# Mutating a minibinder against the SBT5.5 PA domain

The target is the PA domain of subtilisin-like protease SBT5.5 from Arabidopsis thaliana.

Target sequence: YAPLVYAPDVVVPGVSRNDAMLCLPNALSPDHVRGKVVLCLRGYGSGSTIGKGLEVKRAGGVGMILANSRDNDAFDVESHFVPTALVFSSTVDRIL

Starting binder: GPKEYHLDPSIVEEYLELLKKEVSPEVYEFALKKRDEARKKGMSPQEILVLLIMAYQYAKANR

Here is the predicted structure of the unmutated complex.
Amino acid sequence: YAPLVYAPDVVVPGVSRNDAMLCLPNALSPDHVRGKVVLCLRGYGSGSTIGKGLEVKRAGGVGMILANSRDNDAFDVESHFVPTALVFSSTVDRIL
Amino acid sequence: GPKEYHLDPSIVEEYLELLKKEVSPEVYEFALKKRDEARKKGMSPQEILVLLIMAYQYAKANR
């Protein structure tokens, strides 16, 4: 049974909550992510949506929910690292 | 410690009702079987939701 955590709530000390929210490299605390599903925001990035799943996996997460995507591309690639679901922001509102 | 969210099991059922409208009866029946199997294994609603949405998005993209 894996609970869900909101990425800013599991930020590494000294890293911004915004960086954790986007699940940027090394932003997530393994102590608080291990064995859990992580909710990340897609946001704008230099095309490293794959990097978000890598970070969740590095921190020991068992899955990722990636929110607020209007981008129809990309998620075929991320399914290779951790199980990932792309959801609309309205689904995030129901979760949080 | 960090706040942990435990989704209501009904969120899985709501998603399955949406999926029923978008996919063939065979795909829908398979999704129901996977939901049942995942619950038997003790998977959380959020874990089940991730698996079902991922599988649907992958199938839609690759047909």
């Amino acid at each position: 049974y894996a609970p869900l955590v909101y990425a800013p709530d599991v930020v590494v000390p000294g890293v911004s909550r915004n960086d954790a929210m986007l699940c940027l490299p090394n932003a997530l605390s393994p102590d608080h992510v291990r064995g859990k599903v992580v909710l990340c925001l897609r946001g704008y990035g230099s095309g490293s949506t794959i990097g978000k799943g890598l970070e969740v996996k590095r921190a020991g997460g068992v899955g990722m929910i990636l929110a607020n995507s209007r981008d129809n591309d990309a998620f075929d690639v991320e399914s290779h690292f951790v199980p990932t679901a792309l959801v609309f922001s309205s689904t995030v509102d129901r979760i949080l | 410690g960090p706040k942990e969210y435990h989704l209501d099991p009904s969120i899985v059922e709501e998603y399955l009702e949406l999926l029923k409208k978008e996919v063939s009866p065979e795909v829908y029946e398979f999704a129901l079987k996977k939901r049942d199997e995942a619950r038997k294994k003790g998977m959380s609603p959020q874990e089940i939701l991730v698996l079902l949405i991922m599988a649907y998005q992958y199938a839609k993209a690759n047909r």

All structures and binding effects described here are computer predictions, not laboratory measurements.

## Variant 1: I53G/M54E

In the binder's third helix, I53 rests on target A85 and M54 on target P83. With I53G/M54E, what follows for predicted binding is a large enhancement, making this the current lead.

G53 only grazes the target, E54 keeps the P83 contact, and binder L49 now reaches target I65. Removing a branched side chain may let the helix settle better, though neither mutation is tested alone.

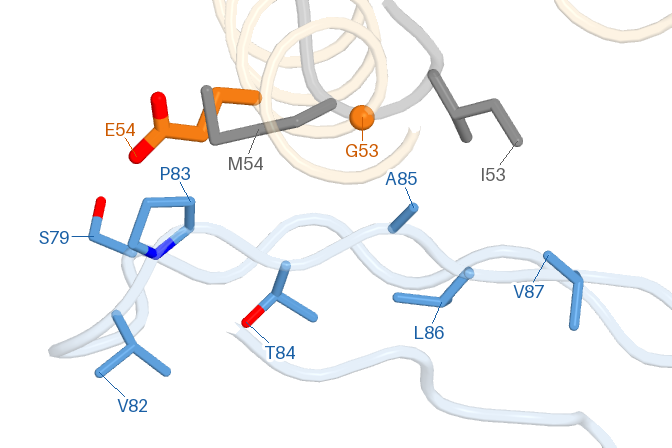
I53G/M54E near target P83, T84 and A85, with old side chains gray, new ones orange and target residues blue. Throughout, dashed lines are the polar contacts of just the one model drawn; a bond that most other predictions lack is treated as absent in the text.

## Variant 2: E4V/V50A

Binder E4, in the N-terminal loop, touches target P3 and forms a salt bridge with K36, while V50 lies against target P83 and T84. E4V/V50A is predicted to make the binder bind no differently, so the current lead stays.

V4 keeps both neighbors without the charge pair, and A50 gains a backbone hydrogen bond with target T84. The salt bridge may be dispensable, or its loss offset.

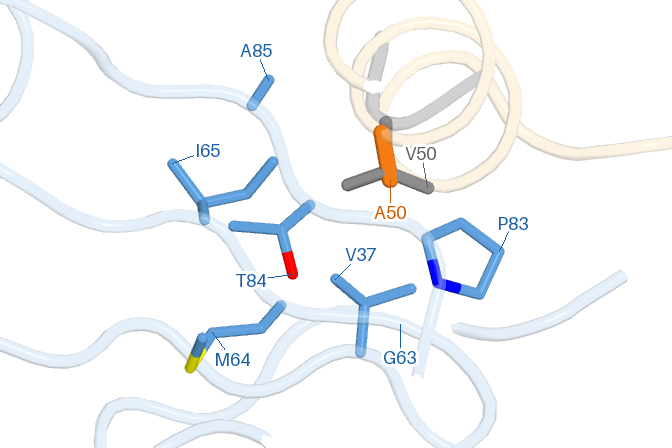
V50A beside target P83 and T84.

## Variant 3: Q46E/V50A

Binder Q46, in helix 3, hydrogen-bonds to the target's A2 backbone and touches its P3, L4 and V37; V50 meets target P83 and T84. Under Q46E/V50A, the modelled complex stays about as stable, and the pair is dropped.

E46 keeps its packing and bonds to the target's L4 backbone instead, plausibly because glutamate resembles glutamine in shape.

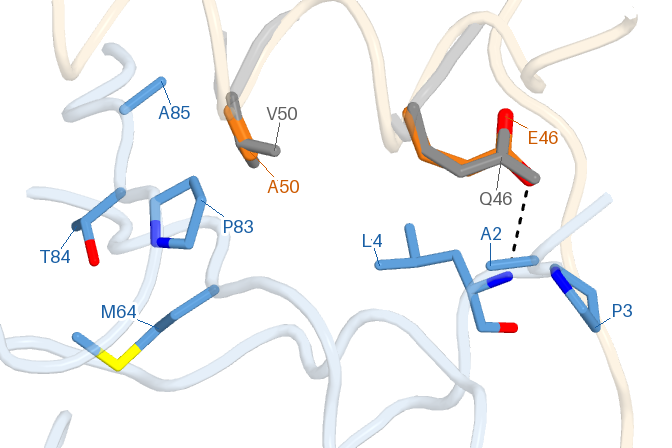
Q46E/V50A with target A2, L4, P83 and T84.

## Variant 4: I11Y/Q46R

Binder I11, in helix 1, contacts target T91, while Q46 nestles against target A2 through L4. I11Y/Q46R is predicted to be highly detrimental relative to the current lead.

No reliable pose emerges, so there are no new contacts to interpret. Either larger side chain might crowd the interface.

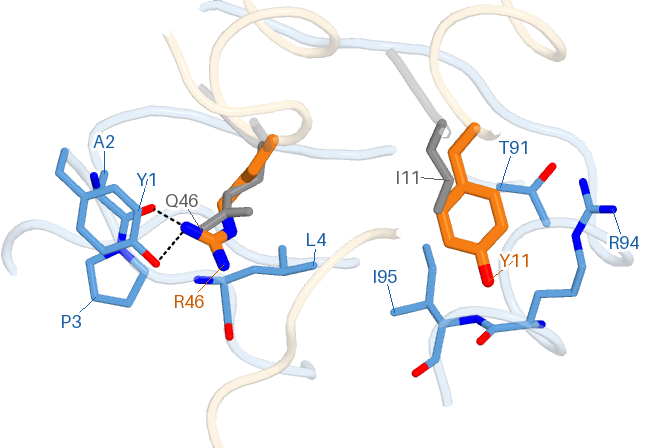
I11Y/Q46R with target T91, R94, A2 and L4.

## Variant 5: E4W/E54T

Binder E4 pairs with target K36, and E54 leans on target P83. E4W/E54T leaves the predicted hold about as it was and is not kept.

W4 lies against target P3 and K36, while T54 hydrogen-bonds to the target's T84 backbone. Neither negative charge appears essential.

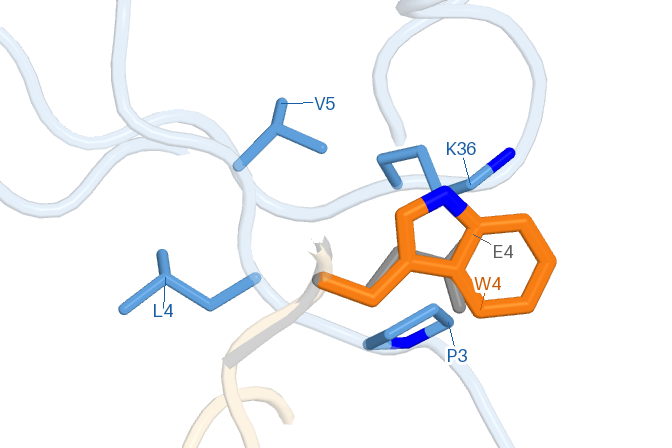
E4W beside target P3 and K36.

## Variant 6: S10Y/L49W

Binder S10, in helix 1, brushes target R94, and L49 sits against target I65 and A85. The computed verdict on S10Y/L49W is a large loss.

The binder can no longer be placed with confidence. Tryptophan may be too bulky for the hydrophobic site leucine occupies, although Y10 could also be responsible.

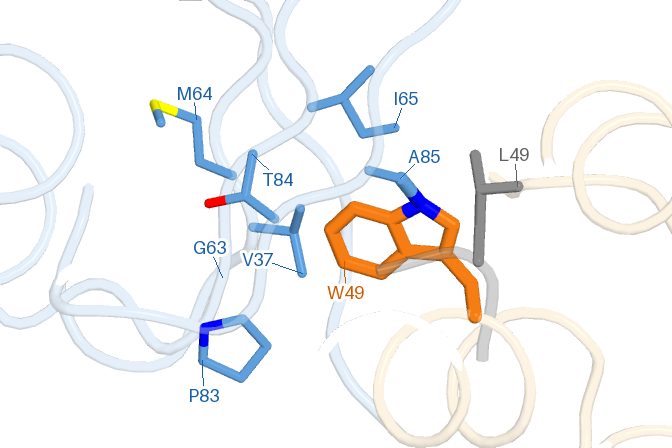
L49W near target I65 and A85.

## Variant 7: L7I/S10K

Binder loop residue L7 touches target L4 and I95, while S10 lies just within reach of target R94. The binder is changed by L7I/S10K, and predicted binding improves. This becomes the current lead.

I7 retains only target I95, and K10 still scarcely meets R94. Elsewhere, binder I11 gains target R94, and Y15 hydrogen-bonds to the target's L86 backbone. The benefit may therefore be indirect, through a repositioned helix 1.

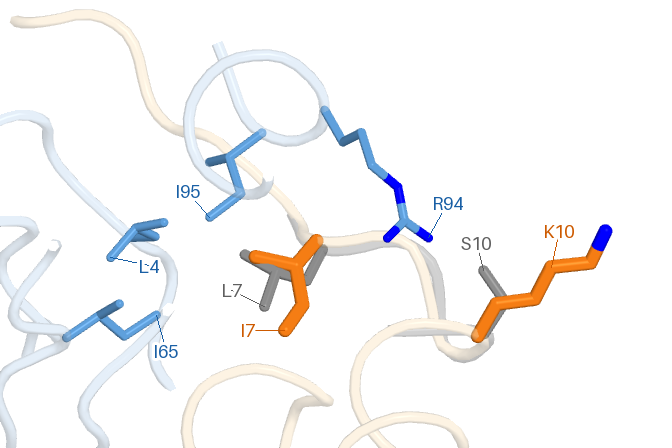
L7I/S10K with target L4, R94 and I95.

## Variant 8: E47V/Y56L

In helix 3, binder E47 touches target Y1 and A2 and hydrogen-bonds to the A2 backbone; Y56 contacts target F75. E47V/Y56L is expected to make the binder bind worse.

L56 reaches target F75 and V77, but V47 makes little contact, and binder H6 loses its hydrogen bond to target Y1. Valine's side chain cannot hydrogen-bond, which may loosen this end of the interface.

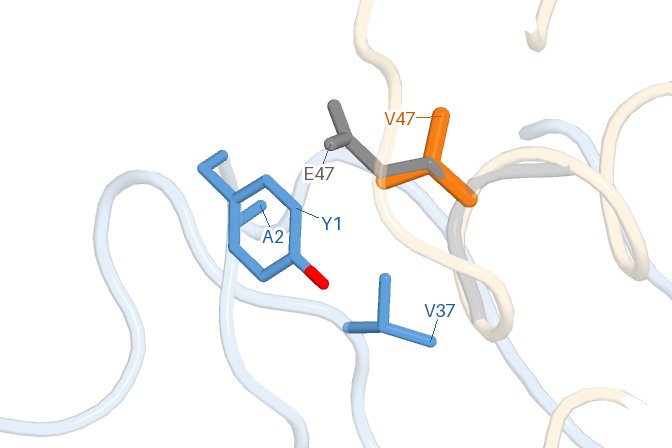
E47V near target Y1, A2 and V37.

## Variant 9: L18K/V50I

Binder L18, in helix 1, meets target F75, while V50 now covers target M64, P83 and T84. With L18K/V50I, the modelled complex holds much as before, and the current lead stands.

K18 still touches F75, probably through its hydrocarbon stem. I50 contacts target V37 and P83, suggesting room for one more carbon.

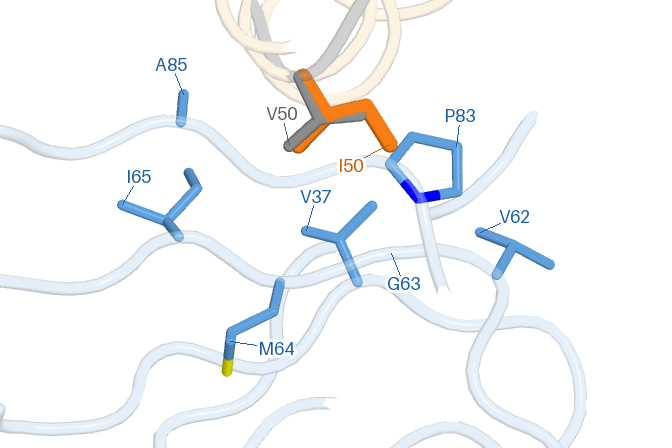
V50I among target V37, M64 and P83.

## Variant 10: H6Y/Y56V

Binder loop residue H6 hydrogen-bonds to target Y1 and also touches P3; Y56 rests on target F75. H6Y/Y56V is predicted to be slightly beneficial and becomes the current lead.

Y6 keeps both neighbors without the hydrogen bond, and V56 only skims target V77. Binder Y15 trades its hydrogen bond for contact with target A85, while L18 and L19 gain target F88 and F75, respectively. These three contacts also appeared with E47V/Y56L, so shrinking residue 56 may let helix 1 approach, without guaranteeing a gain.

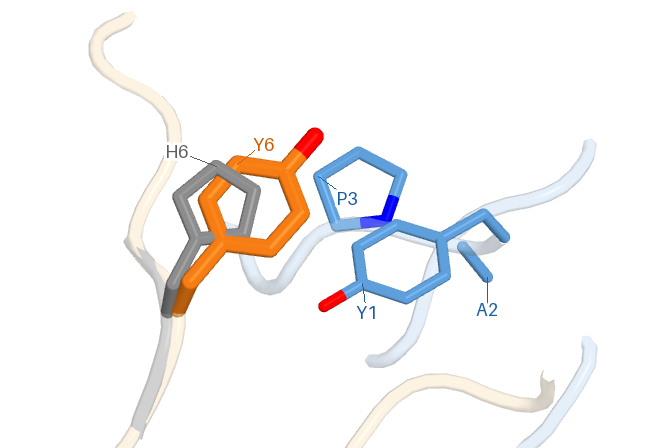
H6Y beside target Y1 and P3.

## Variant 11: I11M/L18W

Binder I11 lies against target T91 and R94, and L18 against target F75 and F88. I11M/L18W leaves the predicted hold looser.

M11 shifts to target R94 and I95, W18 keeps only F75, and binder Y15, L19 and E22 lose contacts. The substitutions may unseat helix 1, which new hydrogen bonds from binder Q57 apparently cannot offset.

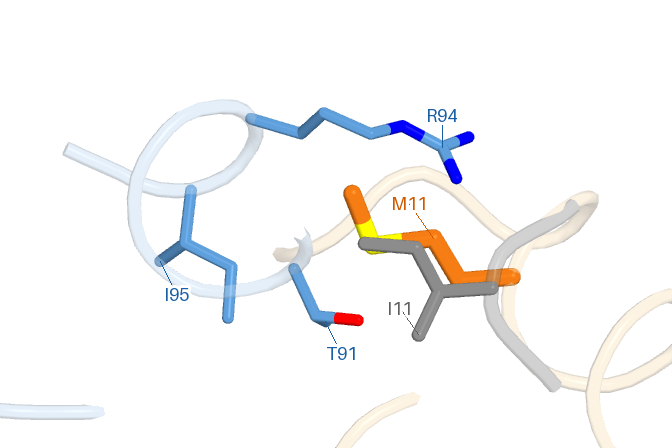
I11M with target T91, R94 and I95.

## Variant 12: Y6V/Q46E

Binder Y6 covers target Y1 and P3, and Q46 bonds to the target's A2 backbone. For Y6V/Q46E, the computed verdict is a loss.

V6 has no lasting contact, E46 keeps only target L4, and binder S44 lets go of target Y1 and A2. Since Q46E was tolerated alongside V50A, the short valine or this particular combination is the likelier cause.

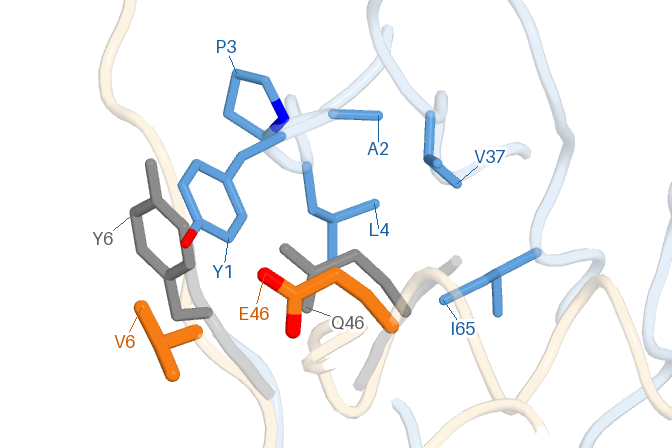
Y6V/Q46E near target Y1, A2, P3 and L4.

## Variant 13: Y6E/Y15F

Binder Y6 contacts target Y1 and P3, and Y15 contacts target A85. From Y6E/Y15F follows no net effect on predicted binding, so both tyrosines stay.

E6 hydrogen-bonds to target Y1, perhaps compensating for reduced packing. F15 moves to target F75 as binder L19 and E22 leave it.

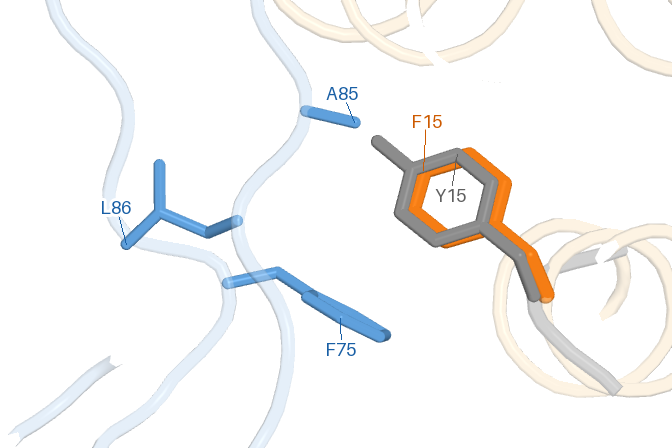
Y15F with target F75, A85 and L86.

## Variant 14: Y6H/E54Q

Binder Y6 sits on target Y1 and P3, and E54 on target P83. Y6H/E54Q is predicted to make the binder bind slightly worse.

Q54 preserves its contact, but H6 hardly reaches target Y1, and binder S44 loses its hydrogen bond to target A2. This fits a modest preference for tyrosine over histidine, without isolating it.

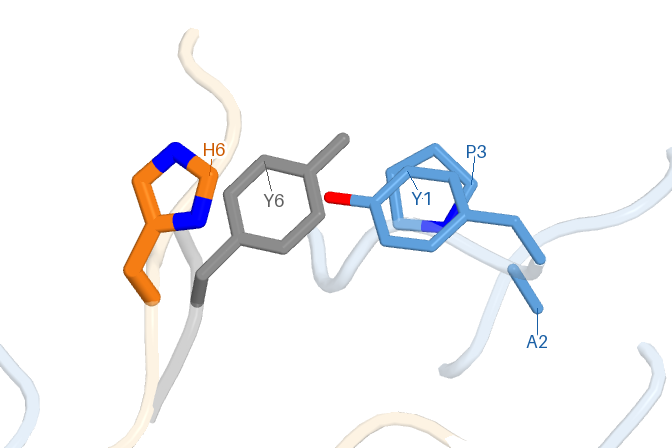
Y6H near target Y1, A2 and P3.

## Variant 15: Y6E/V23A

Binder Y6 touches target Y1 and P3, whereas loop residue V23 has no consistent partner. Under Y6E/V23A, the modelled complex remains about as stable, and the current lead is retained.

A23 also stays out of contact. E6 again hydrogen-bonds to target Y1, supporting the idea that a polar bond can replace ring packing here.

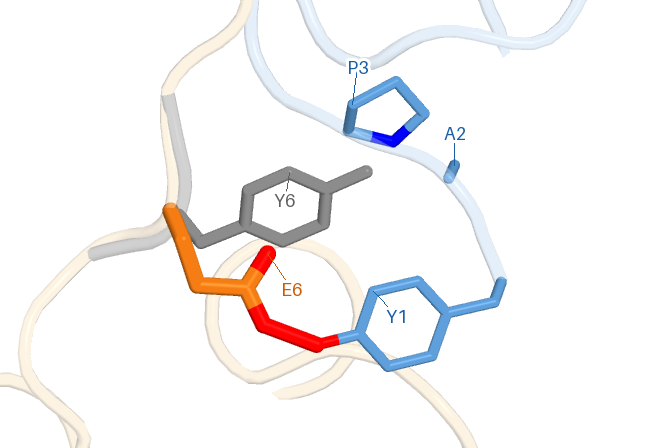
Y6E beside target Y1, A2 and P3.

## Variant 16: S44F/K60W

Binder S44, just before helix 3, touches target Y1 and bonds to the A2 backbone; K60, late in that helix, meets target V77. S44F/K60W is expected to be detrimental to binding.

F44 spreads over target Y1 through P3, and W60 adds target F75. However, serine's hydrogen bond disappears, other packing is lost, and binder E22 approaches the like-charged target D73. These costs may outweigh the added aromatic surface.

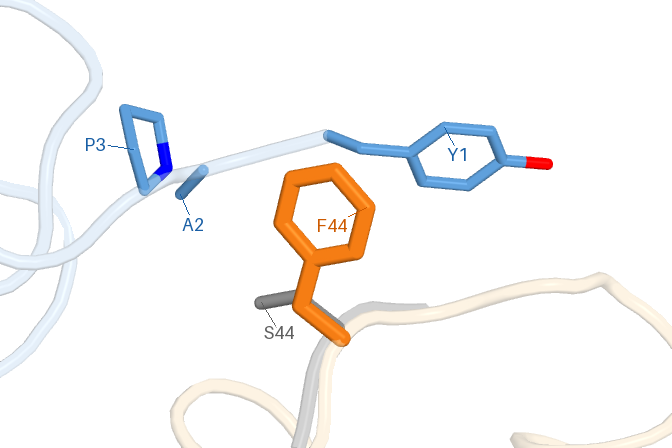
S44F with target Y1, A2 and P3.

## Variant 17: I11L/Q57E

Binder I11 touches target T91 and R94. Q57, in helix 3, contacts target E78 and S79 and hydrogen-bonds to the H80 backbone. I11L/Q57E leaves the predicted hold essentially unchanged and is not adopted.

Both replacements keep these contacts, probably because their sizes are conserved, and E57 adds target V77.

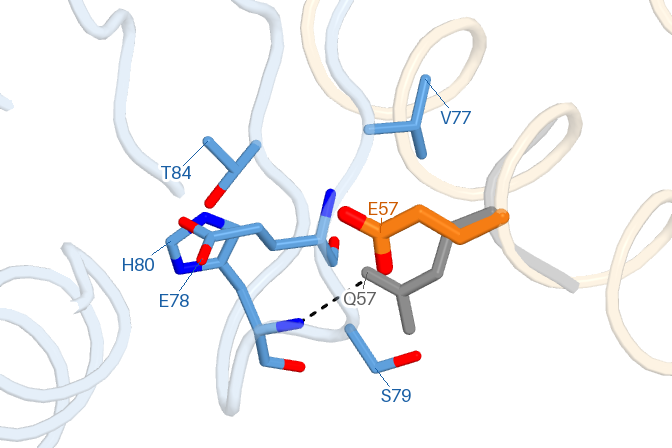
Q57E near target V77, E78, S79 and H80.

## The final design and what this target wants

The best design is variant 10, carrying H6Y/L7I/S10K/I53G/M54E/Y56V. It is predicted to bind far better than the start, with a confidently modelled interface.

Final binder: GPKEYYIDPKIVEEYLELLKKEVSPEVYEFALKKRDEARKKGMSPQEILVLLGEAVQYAKANR

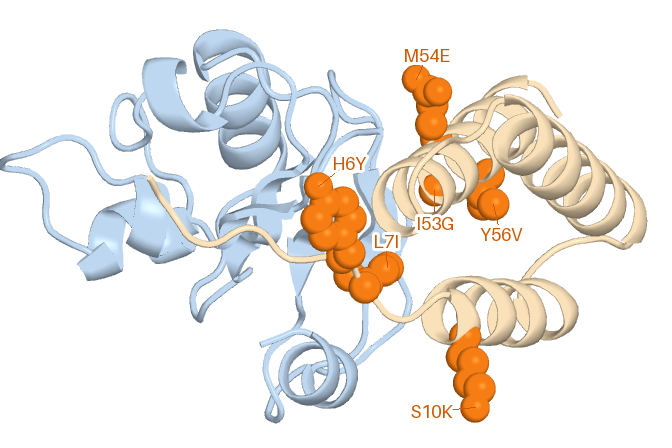
The final complex, with the target pale blue, the binder pale orange and side chains that differ from the start as orange spheres.

The predictions favor polar side chains at binder positions 44, 46 and 47 that hydrogen-bond to the target's backbone around A2. Nearby, binder Y5 pairs backbones with target L4, and position 6 suits tyrosine or glutamate against target Y1.

Along helix 3, they favor leucine at 49 and a modest aliphatic residue at 50 against the target patch around I65 and P83 to A85, with glycine at 53 and valine at 56. Position 54 accepts several polar residues, and 57 takes glutamine or glutamate. On helix 1, they favor isoleucine or leucine at 11, a salt bridge from E14 to target R94, and leucines at 18 and 19 against target F75, though lysine is tolerated at 18.

The predictions disfavor giving up the A2 hydrogen bonds without replacement, and adding bulk at closely fitted sites, most sharply in I11Y/Q46R and S10Y/L49W. Because every mutation comes paired with another, these preferences for single positions remain inferences.